The target was the protease inhibitor Inh from Methylobacteriaceae, with this sequence: MRITTIQACLAAMPLLATLPAQAMAPEWQGRYRYEHDAGLTEGGSSVHVTYELALGPAGARGGCLFTARGFQTDERIVCQTRAEGPNLTVNFHRYEDGRTVNKYGVAVYKPGEPLFTLSRADGAGLLTRWQALEPDGESVSQNGAFFSKVR

The starting design was a 68-residue minibinder: MSKSEEEKIKEEIRKALIELAEILEEALIATIKAIKEAGGEDEAKLKLKAYKIYKAIKKVIFKLYGLV

This is the structural model for those sequences.
């Protein structure tokens, strides 16, 4: 029996390794946004940060991209999600450049660490529980209505 | 409470926030100097501390401008 038969069987296995990422909670797919606006500086510059979470196709091949942009803020985090009942936990995986340290060389988060959890409840809208991620300008309410679905 | 009294209270809070930001900036500078002298695992821990102080300064700035 030739070696080619064994090689053909092994070549089929890499495709199956990608299925779990595509099986994520399709009801969560889309874009979510939270804007925090603290007003203007005396020079007229905006003191404001926009947080966006893109899930599914909107989150590219990883299926989860979290961005924070604004006043002294520019972060792009590739995340992973876990859906359990009405909850979606967003976990840190790496920064978009592939590193696990930020642009300052700081390991702020560990791979797999929960950043925040989104919860859907009938009639209650979309609630956020902040975990390792601390949004600028928020003093500490761990729970609240922060994100809204955009698309 | 009158609007003039509210403005006086806001100004006192603004002054306190500015003082807090100045204290945090001094702590950040001191921590950065310690990073220059550190190595290995101590350097990584000091960088995380400096980043947390920087984040605290940003929170104070957001609060300061939110009073306006």
């Amino acid at each position: 029996m030739r070696i080619t038969t064994i090689q053909a069987c092994l070549a089929a296995m890499p495709l199956l390794a990608t299925l779990p990422a595509q099986a994520m909670a399709p009801e969560w797919q889309g874009r979510y946004r939270y804007e925090h606006d603290a007003g203007l500086t005396e020079g007229g510059s905006s003191v404001h940060v926009t947080y966006e979470l893109a899930l599914g196709p909107a989150g590219a091949r990883g299926g989860c991209l979290f961005t924070a942009r604004g006043f002294q803020t520019d972060e792009r985090i590739v995340c992973q999600t876990r859906a359990e009942g009405p909850n979606l936990t967003v976990n840190f995986h790496r920064y978009e450049d592939g590193r696990t340290v930020n642009k300052y060389g700081v390991a702020v988060y560990k791979p797999g660490e929960p950043l925040f959890t989104l919860s859907r409840a009938d009639g209650a809208g979309l609630l956020t529980r902040w975990q390792a991620l601390e949004p600028d300008g928020e003093s500490v309410s761990q729970n609240g209505a922060f994100f809204s679905k955009v698309r | 409470m009158s609007k003039s009294e509210e403005e006086k209270i806001k100004e006192e809070i603004r002054k306190a926030l500015i003082e807090l930001a100045e204290i945090l900036e001094e702590a950040l500078i001191a921590t950065i100097k310690a990073i220059k002298e550190a190595g290995g695992e101590d350097e990584a821990k000091l960088k995380l501390k400096a980043y947390k102080i920087y984040k605290a300064i940003k929170k104070v700035i957001f609060k300061l401008y939110g009073l306006v």

All structures and outcomes here were computed predictions, and none was checked by experiment.

The first candidate carried I18→L, in the binder's first helix. Incorporating it was predicted to leave affinity about the same. Neither isoleucine nor leucine made steady contact with the target in this design, so exchanging one greasy side chain for another of equal size presumably mattered little. The starting sequence remained the working design.

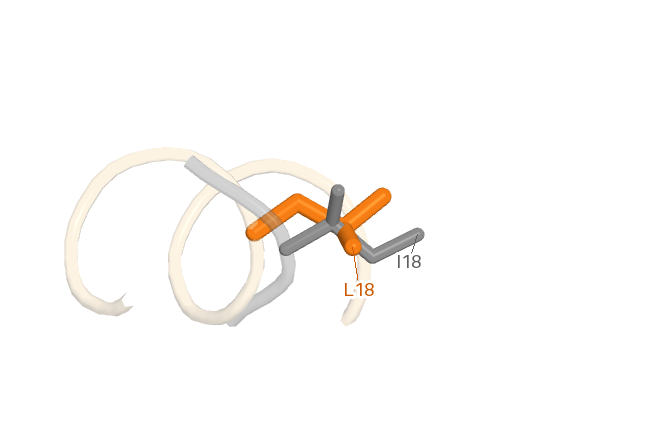
The binder's I18→L site, with the old side chain in gray and the new in orange; target residues, blue in close-ups, were too distant to draw. Only one of the repeated predictions is pictured each time, with dashes for its possible hydrogen bonds; the text counts only contacts that most of the models share.

Next came F62→S, in the second helix, and predicted affinity worsened sharply. The phenylalanine had nestled among the target's H36, A38, V47, H48, V49, F71, D136 and G137. With serine, the binder could not be placed reliably. A small, polar side chain probably left this largely hydrophobic patch unfilled, and F62 was kept.

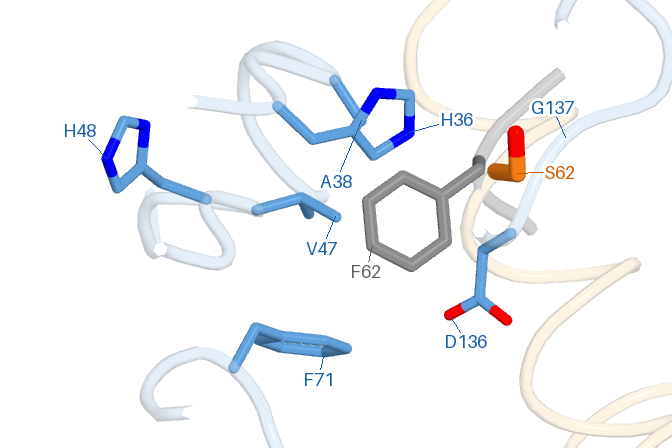
F62→S among the target's H36, A38, V47, H48, F71, D136 and G137.

The L48→A variant probably bound less strongly, according to the prediction. Earlier along the second helix, leucine had rested against the target's V106, whereas the alanine candidate had no dependable binding position. Alanine's methyl group may have been too short to reach the valine, so the replacement was dropped.

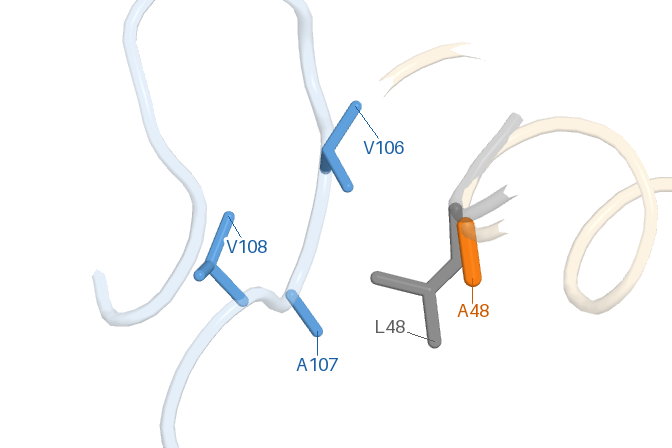
L48→A, laid onto the earlier design's pose, beside the target's V106, A107 and V108.

Basically, Y65→W pushed predicted binding downward. Near the end of the second helix, tyrosine had lain against the target's L40, T41 and V47. With tryptophan, the arrangement of the complex became uncertain. The side chain was still aromatic, so its larger double ring may have fitted poorly against these strands. The working design was unchanged.

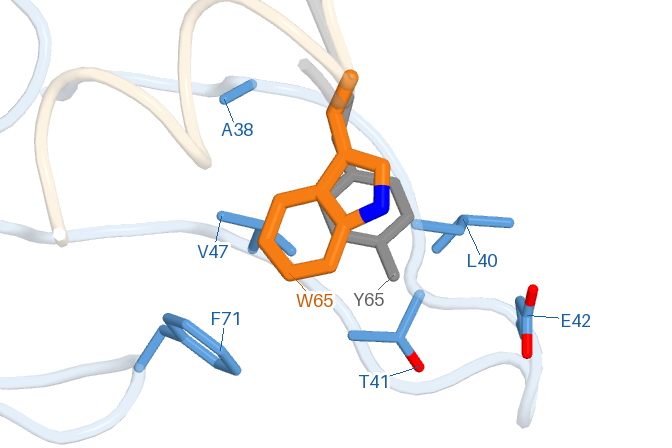
Y65→W with the target's A38, L40, T41, E42, V47 and F71.

L48→V seemed to diminish computed affinity. Leucine's contact with the target's V106 again gave way to a complex with no clear geometry. Valine, like alanine, was hydrophobic but shorter than leucine, which suggested that this position needed reach as well as greasiness. Leucine stayed.

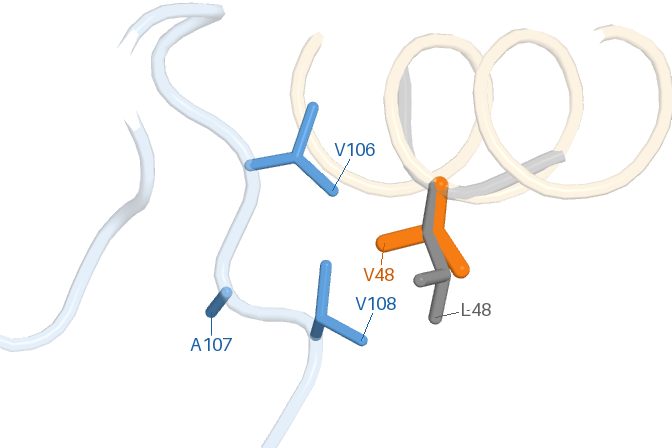
L48→V next to the target's V106, A107 and V108.

Incorporating K58→A was predicted to reduce affinity greatly. This second-helix lysine had hydrogen-bonded to the target's T73 and the backbone of its Q72, while lying against its D136 and forming a salt bridge with it. Alanine offered neither a charge nor a side-chain hydrogen bond, which probably explained why this candidate found no convincing placement. It was set aside.

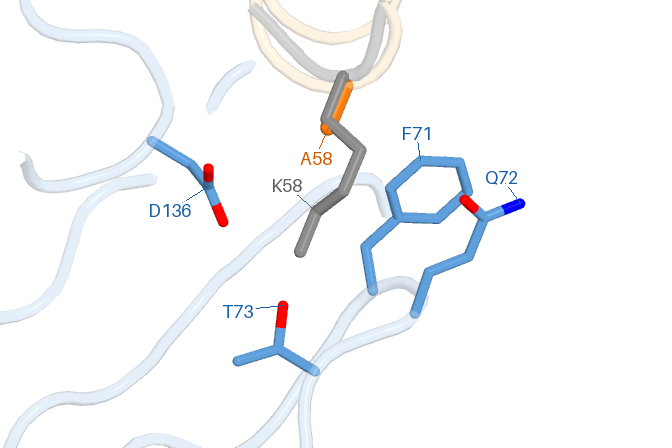
K58→A, superimposed on the earlier design's pose, with the target's F71, Q72, T73 and D136.

Then came Y65→K, and modelled affinity for the target worsened. The tyrosine ring had covered the target's L40, T41 and V47, but with lysine the binder's position was unresolved. A flexible, charged chain was presumably a poor substitute for a flat ring on this mostly nonpolar surface. The replacement was not kept.

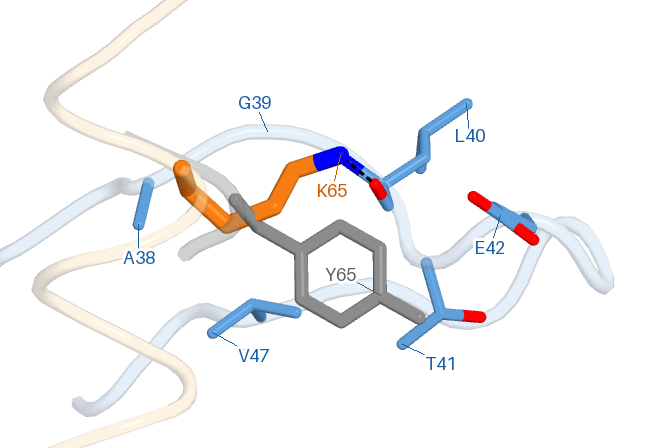
Y65→K alongside the target's A38, G39, L40, T41, E42 and V47.

The A44→R variant was expected to bind far less strongly. This alanine in the second helix had no steady contact with the target, and the arginine candidate gave no trustworthy complex, so the contacts did not explain the loss. A long, charged side chain might have crowded its surroundings, but that was only a guess. Alanine remained.

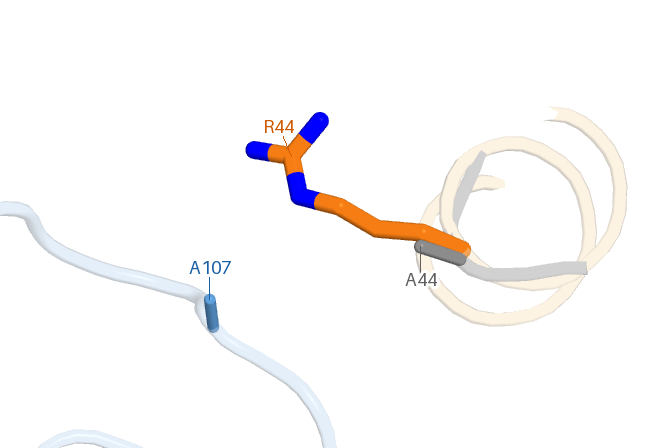
A44→R, laid onto the earlier design's pose, near the target's A107.

Put simply, Y54→F pushed predicted binding a long way upward. In the second helix, tyrosine had hydrogen-bonded to the backbone of the target's Q72. Phenylalanine, lacking the hydroxyl, leaned against Q72 instead, and the binder's I61 gained contact with the target's V47. Giving up the hydrogen bond may have let the helix settle more snugly. This candidate became the working design.

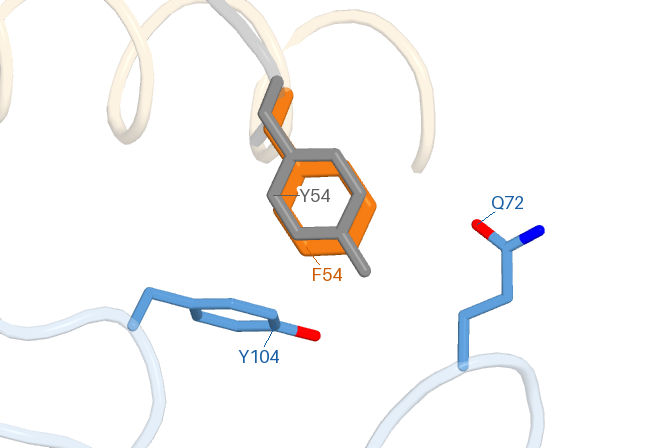
Y54→F beside the target's Q72 and Y104.

F54→L, made on that new background, seemed to diminish modelled affinity severely. Where phenylalanine had touched the target's Q72, leucine made no lasting contact, and the binder's I61 lost its hold on the target's V47. Hydrophobicity alone was apparently not enough, and the ring's reach and flat face probably mattered. F54 was retained.

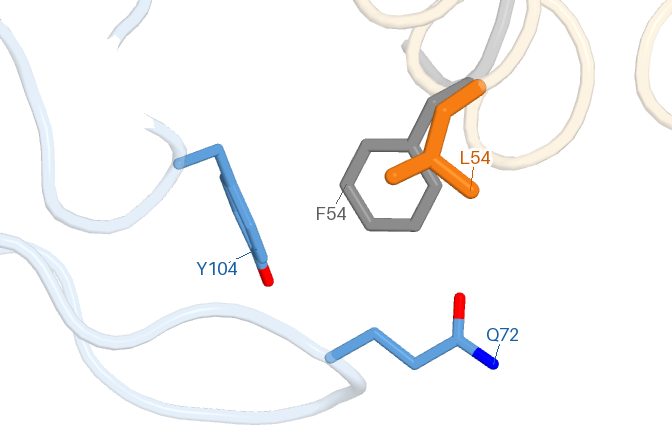
F54→L with the target's Q72 and Y104.

Incorporating K58→H was predicted to cut affinity steeply. Lysine had linked the target's Q72 backbone, T73 and D136, while histidine left the binder without a credible docking position. Shorter, stiffer and mostly uncharged at neutral pH, histidine probably could neither span those partners nor replace the salt bridge. The working design kept its lysine.

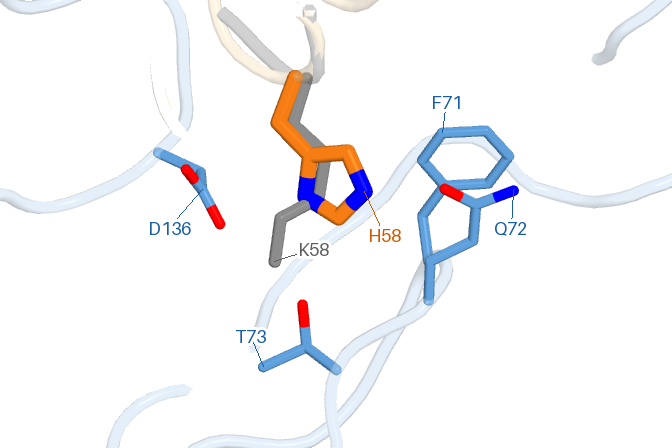
K58→H, overlaid on the earlier design's pose, with the target's F71, Q72, T73 and D136.

With the next replacement, E26→A, computed affinity was roughly maintained. Neither the glutamate nor the alanine at this first-helix position engaged the target consistently, so the charge there appeared dispensable for binding. With no clear gain, the replacement was not carried forward.

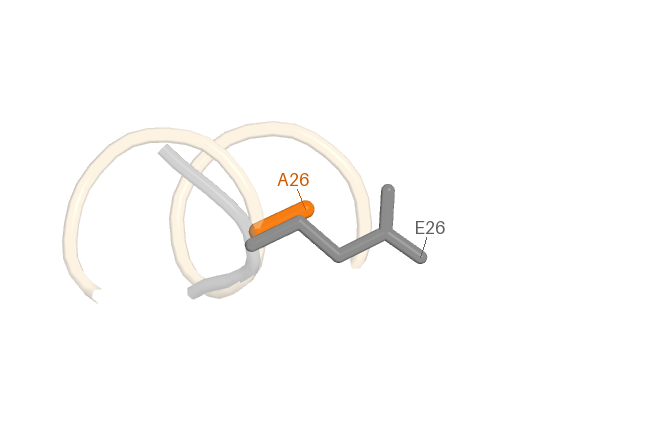
E26→A on the binder, with no target residue near enough to draw.

The K58→Q variant probably bound much less strongly, going by the prediction. In place of lysine's network with the target's Q72, T73 and D136, there was no well-defined complex. Glutamine could donate hydrogen bonds, but it was shorter and neutral. Taken with alanine and histidine, it suggested a need for a positive charge on a long arm. K58 stayed.

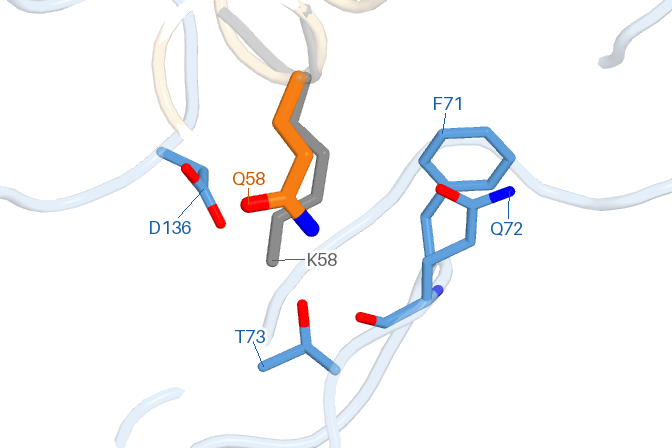
K58→Q, placed on the earlier design's pose, with the target's F71, Q72, T73 and D136.

In essence, Y65→F drove predicted binding strongly upward. In the working design, tyrosine had contacted the target's A38, L40, T41 and V47; phenylalanine traded L40 for G39 and kept the rest. The binder's E11 now touched the target's T41 and hydrogen-bonded to the backbone of its E42, although this brought like charges close. Meanwhile, the binder's F54 lost contact with the target's Q72, and the binder's I61 with the target's V47 and F71.

A ring without a hydroxyl may have suited this patch better than tyrosine, bulky tryptophan or charged lysine, though with so much shifting, no single contact could take the credit. This candidate, carrying both F54 and F65, became the working design.

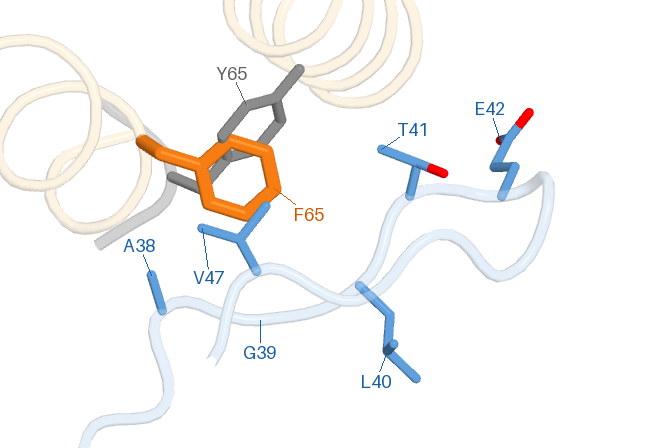
Y65→F against the target's A38, G39, L40, T41, E42 and V47.

E25→W seemed to diminish predicted affinity drastically. In the working design, this first-helix glutamate lay against the target's Q72 and Y104, hydrogen-bonded to them, and formed a salt bridge with the target's K103. With tryptophan, no reliable binding arrangement emerged. A bulky, neutral ring presumably could not stand in for the carboxylate, and E25 was kept.

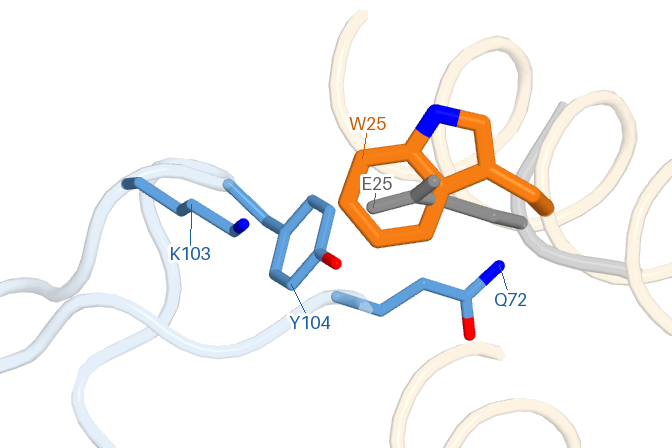
E25→W, laid onto the earlier design's pose, with the target's Q72, K103 and Y104.

Incorporating Y51→W was predicted to make little difference to affinity. This second-helix tyrosine had rested on the target's Y104, V106 and V108, and tryptophan kept only the valines. Elsewhere, the binder's K55 and F65 gained contact with the target's E134 and L40, respectively. In return, the binder's I18 left the target's F71, its F54 left the target's Y104, and its E25 lost the salt bridge to the target's K103. The gains and losses may have roughly cancelled, and tyrosine stayed.

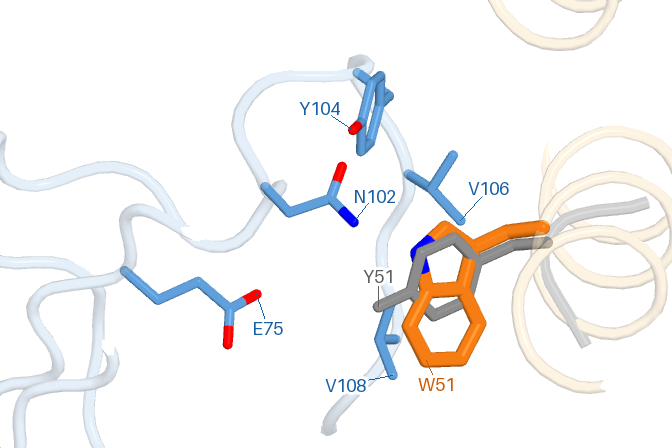
Y51→W among the target's E75, N102, Y104, V106 and V108.

The best design overall therefore carried Y54→F and Y65→F. It had a confidently modelled interface and was predicted to bind far better than the start. Its sequence was: MSKSEEEKIKEEIRKALIELAEILEEALIATIKAIKEAGGEDEAKLKLKAYKIFKAIKKVIFKLFGLV

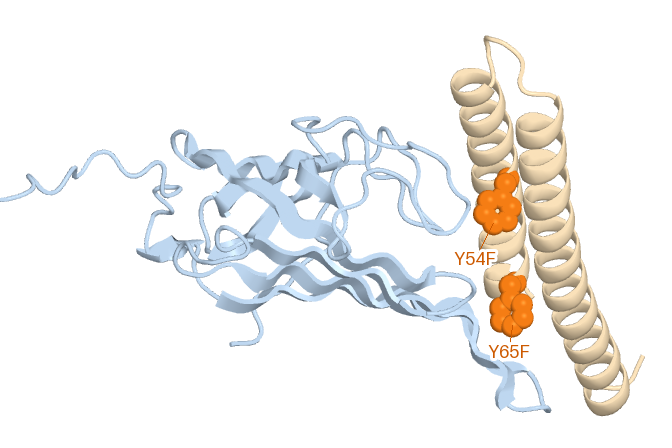
The whole final complex, with the target in pale blue, the binder in pale orange, and the side chains from Y54→F and Y65→F as orange spheres.

So what did this target want from a binder? The predictions favored phenylalanines along the second helix. The binder's F62 sat among the target's H36, V47, V49, F71 and D136, its F65 covered the target's A38, G39, T41 and V47, and its F54 ended up against the target's Y104. Around the target's V106, they favored leucine's reach at binder position 48 and accepted either tyrosine or tryptophan at 51.

They also favored well-placed charges. The binder's K58 paired with the target's D136 and, in the final complex, hydrogen-bonded to the target's T73 and F71 backbone. The binder's E25 met the target's Q72, K103 and Y104. Salt bridges from the binder's K55 and K59 to the target's D136 and E134 were present too, but were never tested by replacement. The binder's I18 finally touched the target's T41, V47 and F71, so its early tolerance of leucine might not have carried over.

The changes to avoid in the binder, as far as these predictions went, were shorter side chains at 48, serine at 62, leucine at 54, tryptophan or lysine at 65, arginine at 44, tryptophan at 25, and loss of the lysine at 58. At both 54 and 65, the favored choice was to keep the aromatic ring and leave off the hydroxyl.